# Nanobody design against barrier-to-autointegration factor-like protein

The site on this target, the barrier-to-autointegration factor-like protein of Heterocephalus glaber, posed a problem of mixed chemistry. A binder had to cover helices bearing aliphatic and aromatic side chains while also accommodating a neighboring loop with exposed backbone and an acidic residue. All structures and binding outcomes here came from prediction, and none was measured.

Target sequence: MVTLGGPGGTKDMEPMSPGLRAFLSEPMGEKDVCWVDGVSRELAVNLVAKGFSKAYILLGQFLLMHKDEDEFQKWLIDCCGATECEARRSTTCLKEWCTCFL

Starting nanobody: QVQLQESGGGLVQAGGSLRLSCAASGTSFRILIGGWYRQAPGKEREFVAAIFDGDLTEYADSVKGRFTISRDNAKNTVYLQMNSLKPEDTAVYYCAVLSLSRSTGNLKDYWGQGTQVTVSS

The two are predicted to dock like this:
Amino acid sequence: MVTLGGPGGTKDMEPMSPGLRAFLSEPMGEKDVCWVDGVSRELAVNLVAKGFSKAYILLGQFLLMHKDEDEFQKWLIDCCGATECEARRSTTCLKEWCTCFL
Amino acid sequence: QVQLQESGGGLVQAGGSLRLSCAASGTSFRILIGGWYRQAPGKEREFVAAIFDGDLTEYADSVKGRFTISRDNAKNTVYLQMNSLKPEDTAVYYCAVLSLSRSTGNLKDYWGQGTQVTVSS
């Protein structure tokens, strides 16, 4: 039997994207929404147009939704024009921030 | 550290109005987001309204069109104007804020002790 990933092998990464690491490395403060990992230039434009110009404002929306990841992701996709990837990454970013700082 | 003082609750007849106030005090802080939550006996605390920037507000569906959240940044105070009150609005109302420490840049949430609103039929 041929095994492509030998038993007991360790993956060579514990993936935390550079953007997530950067976001978590300092206080959120009044950083622009584009600092949230997963928020592309296009998504940031849409968010700013809806009044979500700062990272803390987007965090506030997540908190209003009781940190419900599925509901928040759906809101980002349906109301803000996020791709599924952007919604997943930005939700993870805010969730991890809450774990670390709240 | 931020302390919140709620006021304006009380007993009112259905169809009436109340205005809740939440005054924040402390040193070296700024309110970034103000909000109101409520908890009826035997129920989970539920979101009522929030104000982020001067124009950006969010409301629970059950209060849209009847309640208005506002803020006065000079007084560090968040308000909830409640009109057309219904018995279903009876609850303890809690103020919550997300504040920025000016000295550290850290964000922290704070909660008030709650104020009773009772709407009689």

Numbering is sequential along each chain and follows no antibody scheme. Every swap was in the nanobody, and each variant was compared with the parent, the best design up to that point.

1. S to N at position 28, in CDR1, was strongly disfavored by the calculation. The serine had made no consistent contact with the target, yet the variant could not be placed reliably. The contacts did not explain this result.

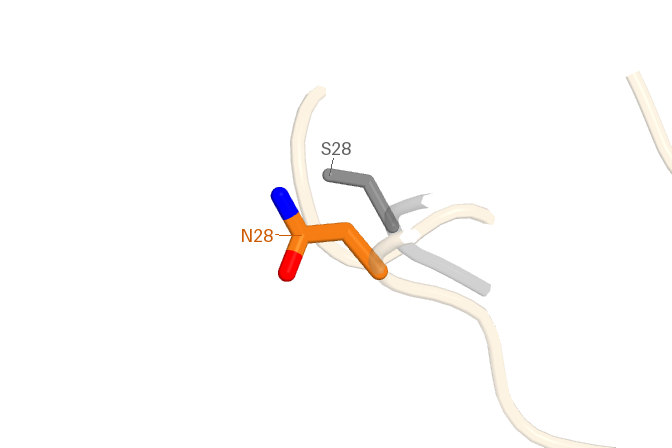
S to N at position 28, overlaid on the parent's pose, with the old side chain gray and the new one orange; target residues, blue in these close-ups, are too distant to be drawn here. Here and below, any dashes link polar atoms that lie close in one sampled model; the discussion ignores those that don't recur across predictions.

2. F to H at position 52, in CDR2, was expected to reduce affinity greatly. The phenylalanine had covered target I57, G60 and L64, and histidine gave no dependable binding mode. A polar ring probably suited this nonpolar helix face poorly.

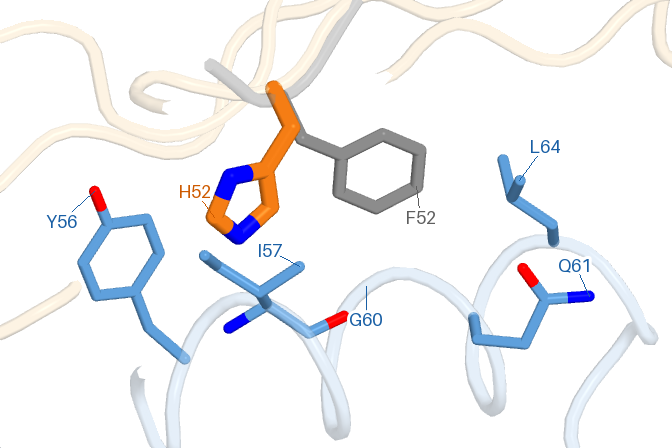
F to H at position 52, overlaid on the parent's pose, with target I57, G60 and L64.

3. L to F at position 100, in CDR3, was computed to be highly unfavorable. Leucine had rested against target E30, while the variant's placement was uncertain. A rigid ring may have fitted badly beside that loop.

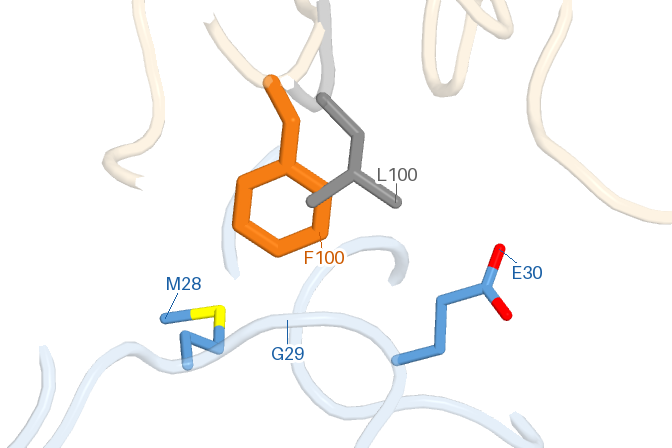
L to F at position 100, overlaid on the parent's pose, with target M28, G29 and E30.

4. R to K at position 30, in CDR1, was computed to be about neutral, so the parent was retained. Lysine formed the same salt bridge to target E30 as arginine, suggesting that either positive group could serve.

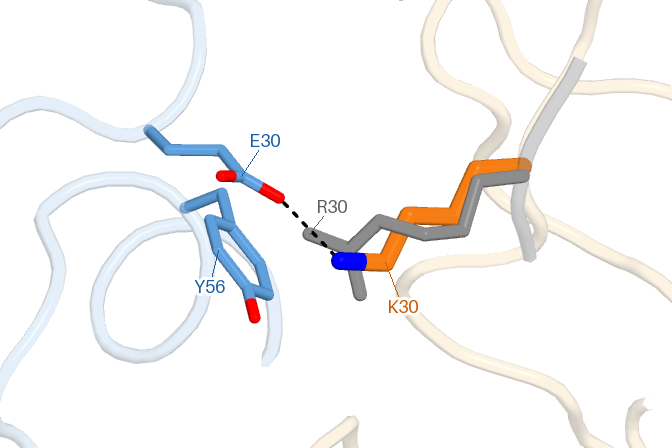
R to K at position 30, with target E30 and Y56.

5. D to W at position 53, in CDR2, was heavily disfavored by the calculation. Aspartate had hydrogen-bonded to target Y56, and with tryptophan no convincing complex emerged. The indole may have been too bulky here.

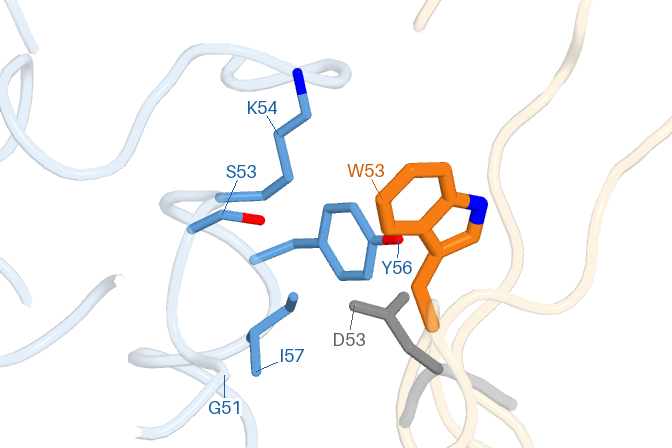
D to W at position 53, overlaid on the parent's pose, with target K54, Y56 and I57.

6. D to R at position 53 was expected to reduce affinity sharply. The short acid that had bonded to target Y56 became a long cation, and the binding mode was unresolved. Size, or charge reversal near target K54, could have been responsible.

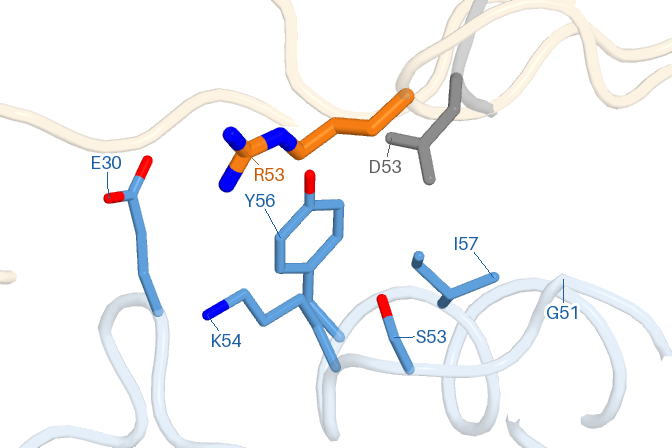
D to R at position 53, overlaid on the parent's pose, with target K54, Y56 and I57.

7. L to V at position 56, in CDR2, was computed to be very unfavorable. Leucine had leaned on the target's F52, and the variant lacked a trustworthy placement. Valine was probably too short to reach that ring.

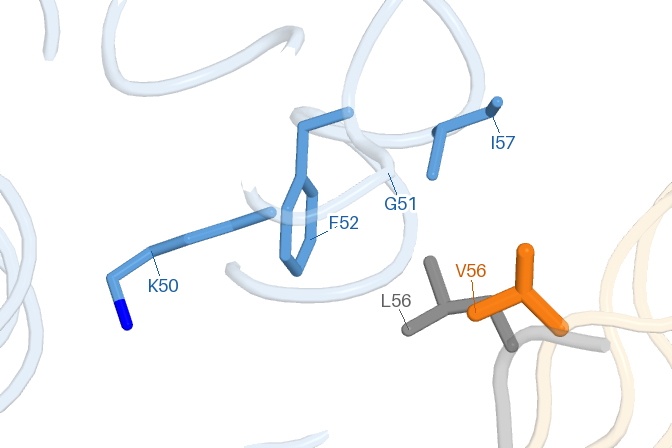
L to V at position 56, with target G51, F52 and I57.

8. L to V at position 100 was disfavored by the calculation, though less severely than phenylalanine. No reliable arrangement replaced the one with leucine against target E30. With both larger and smaller residues faring worse, leucine's shape appeared to matter.

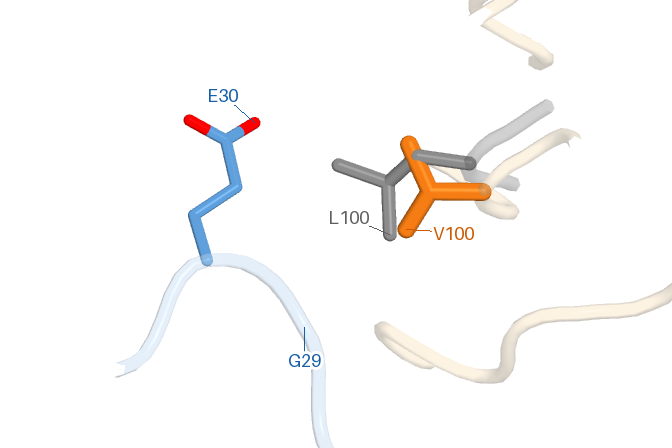
L to V at position 100, with target G29 and E30.

9. L to I at position 107, in CDR3, was expected to enhance affinity, and this variant became the parent. Isoleucine kept leucine's contacts with target M28 and W97 and added G29, while nanobody K108 gained a hydrogen bond to the backbone of target F101. Branching nearer the backbone may have seated CDR3 more snugly.

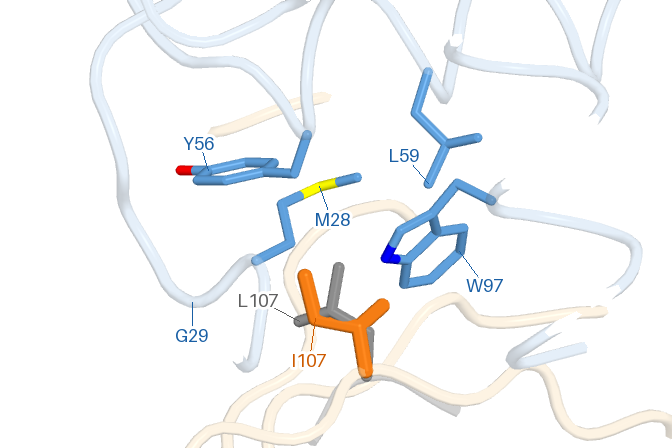
L to I at position 107, with target M28, G29 and W97.

10. Four swaps, L to W at position 32, I to T at 33, L to V at 100 and K to S at 108, were together computed to be strongly unfavorable. In the parent, nanobody L32 had met target Y56, with I33 grazing Y56 and G60. Nanobody L100 had lain along target G29 and E30, and K108 had bonded to target F101. The variant could not be positioned with confidence. Valine at 100 had already been disfavored alone, but the blame could not be divided.

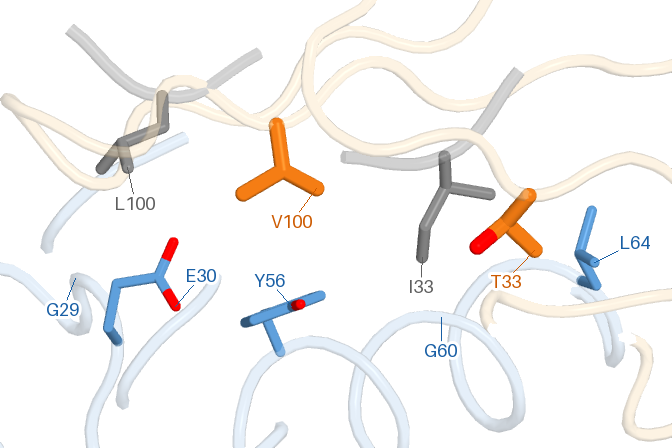
I to T at position 33 and L to V at 100, with target G29, E30, Y56 and G60.

11. Combining I to V at position 33, D to N at 53, L to F at 56 and L to T at 98 was expected to reduce affinity substantially. Nanobody D53 and L56 had engaged target Y56 and F52, respectively. Nanobody I33 had only brushed the helix, as had L98 in CDR3, near target Y56, L59 and L63. No credible complex resulted, and no single cause could be isolated.

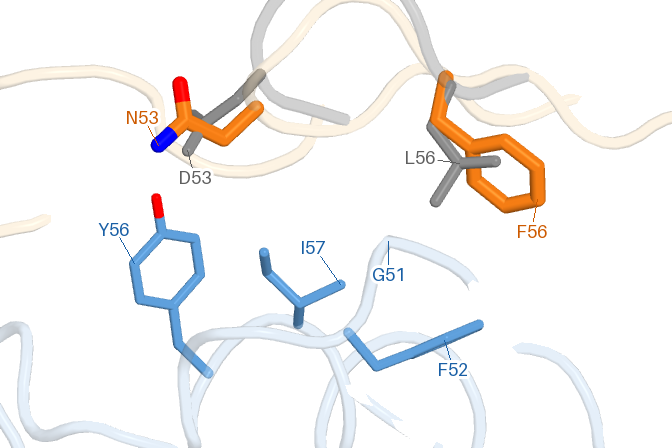
L to F at position 56 and D to N at 53, overlaid on the parent's pose, with target F52, Y56 and I57.

12. The calculation strongly disfavored L to N at position 100. Leucine had covered target G29 and E30, whereas asparagine left the binding mode in doubt. Similar size was apparently insufficient without leucine's nonpolar surface.

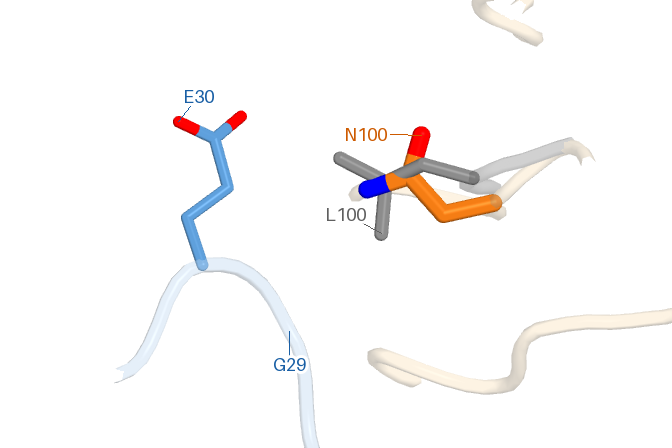
L to N at position 100, overlaid on the parent's pose, with target G29 and E30.

13. G to N at position 105, in CDR3, was computed to be favorable and was carried forward. Glycine's backbone hydrogen bond to the backbone of target G29 survived, and asparagine also settled against that residue. The added contact plausibly reinforced the pairing of the loops.

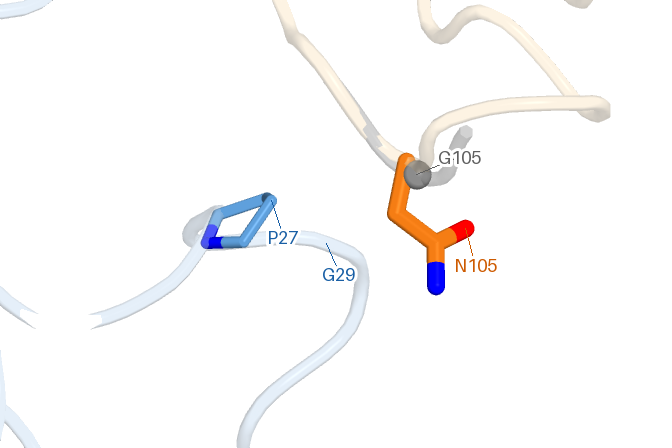
G to N at position 105, with target P27 and G29.

14. L to V at position 32, F to Y at 52, L to V at 56 and E to T at 58 were jointly disfavored by the calculation. Nanobody V32 still met target Y56, and I107 gained contact with it. However, nanobody Y52 kept only target I57, losing G60 and L64, and V56 no longer reached target F52. Nanobody T58 merely skimmed target L64, which A50 also left. Thinner coverage of the helix probably outweighed the gain.

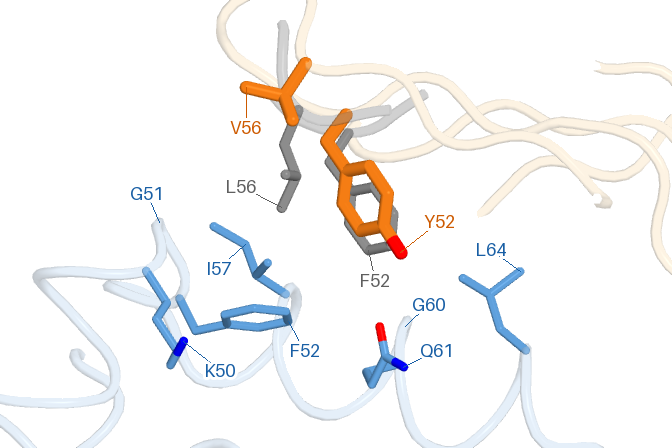
F to Y at position 52 and L to V at 56, with target F52, I57, G60 and L64.

15. N to T at position 105 was expected to reduce affinity. The backbone hydrogen bond to target G29 disappeared, leaving faint contact with target P27 and G29. Threonine's branching may have resisted a backbone conformation that glycine and asparagine adopt readily.

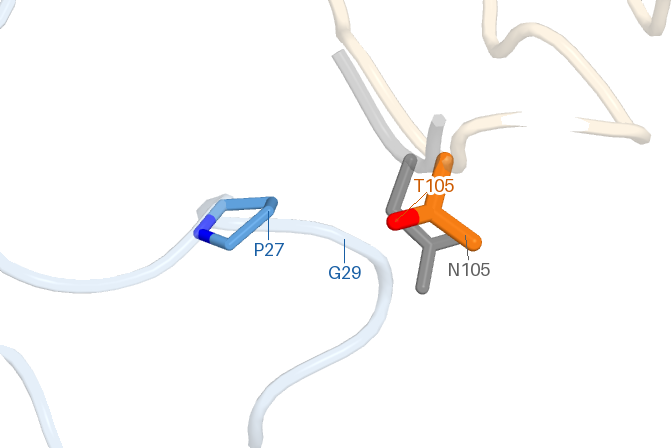
N to T at position 105, with target P27 and G29.

16. F to L at position 52 was favored by the calculation and gave the next parent. Leucine kept target G60 and L64 and exchanged I57 for the target's F52. Nanobody D53 shifted from target Y56 to I57, giving up its hydrogen bond, and nanobody A50 lost target L64. A flexible aliphatic chain apparently fitted well enough to offset those losses.

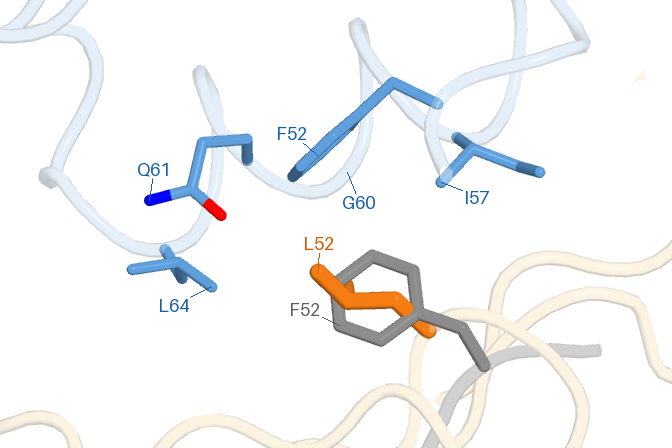
F to L at position 52, with target F52, I57, G60 and L64.

17. I to V at position 33, G to E at 54, S to D at 101 and D to L at 109 were together expected to enhance affinity, and all were kept. Nanobody V33 still touched target Y56, while positions 54 and 101 remained without lasting contacts. In CDR3, L109 nestled against target L102, which aspartate had scarcely reached. Nanobody L52, L56 and N105 picked up contact with target Q61, G51 and G29, respectively. The new leucine pairing was a plausible contributor, but no swap was tested alone.

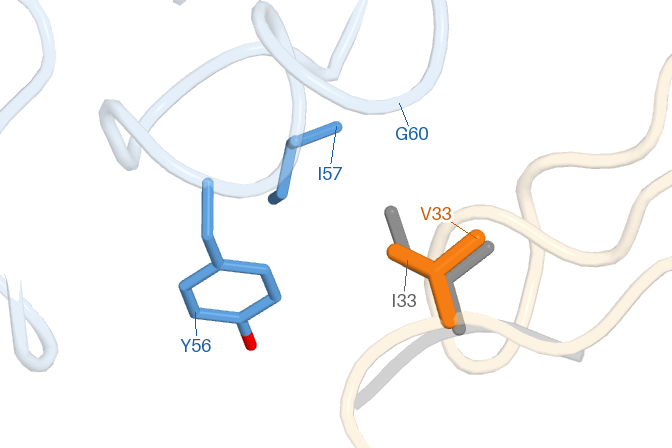
I to V at position 33, with target Y56, I57 and G60.

18. L to V at position 52 was computed to be highly unfavorable. Leucine had spanned target F52, G60, Q61 and L64, but valine reached only I57. Nanobody V33, D53 and L56 also lost their contacts with target Y56, I57 and G51, respectively. The shorter chain seemed unable to support the surrounding interface.

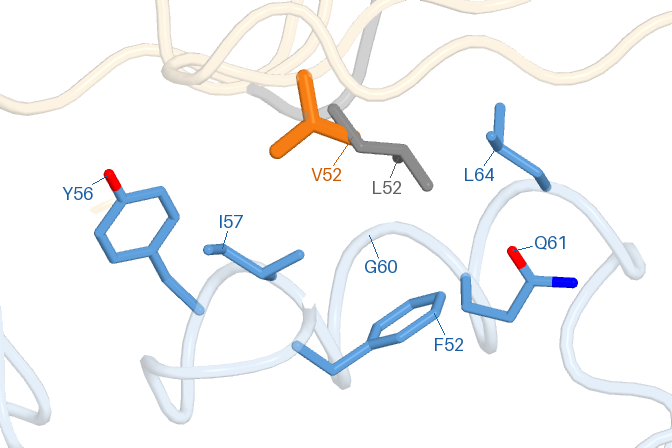
L to V at position 52, with target F52, I57, G60, Q61 and L64.

19. R to L at position 30 was expected to reduce affinity greatly. The salt bridge to target E30 vanished, leucine only grazed target Y56, and the nanobody shifted. Nanobody F47 moved from target L64 to H66 and L98 gained target L102, while V33 and L52 lost target Y56 and F52, respectively. Given the neutral result with lysine, positive charge probably helped hold the orientation.

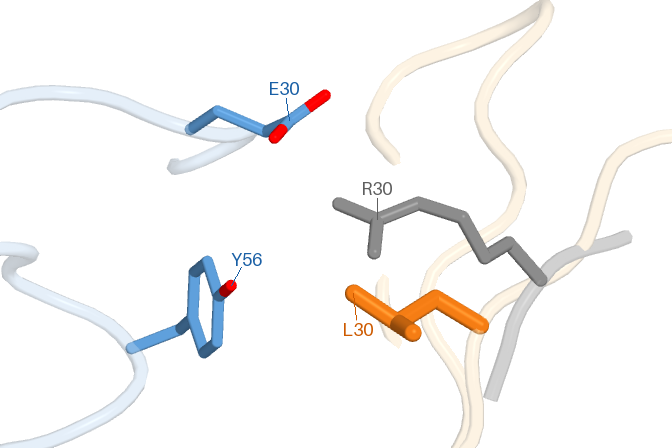
R to L at position 30, with target E30 and Y56.

The best design overall was variant 17, carrying V33, L52, E54, D101, N105, I107 and L109. Its interface was modelled with confidence, and its predicted affinity was far better than that of the starting nanobody.

Final nanobody: QVQLQESGGGLVQAGGSLRLSCAASGTSFRILVGGWYRQAPGKEREFVAAILDEDLTEYADSVKGRFTISRDNAKNTVYLQMNSLKPEDTAVYYCAVLSLDRSTNNIKLYWGQGTQVTVSS

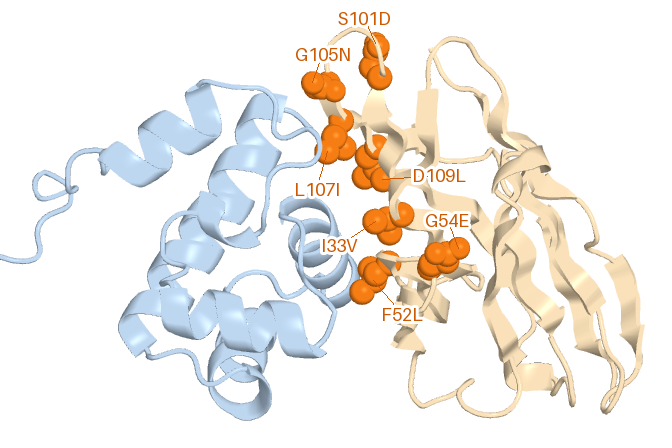
The final complex, with the target pale blue, the nanobody pale orange and side chains that differ from the start shown as orange spheres.

On the target's helical face, the predictions favored nonpolar side chains with enough reach. Leucine did best at nanobody position 52, spanning target F52, G60, Q61 and L64, with nanobody L56 covering target G51 and F52. The final design also set L32 and V33 against target Y56, F47 and E58 against target L64, L98 against target L59 and L63, and L109 against target L102, though these roles were not tested singly.

Along the target's loop, the predictions favored arginine or lysine at nanobody position 30 and leucine at 100, both facing target E30. They preferred asparagine at 105, paired with the backbone of target G29, and isoleucine at 107, against target M28, G29 and W97. They argued against removing the charge at 30, shortening 52 or 56 to valine, and placing histidine at 52, bulky residues at 53 or threonine at 105. Every replacement tried for nanobody L100 was disfavored, as was asparagine at 28, even though that position had made no steady contact.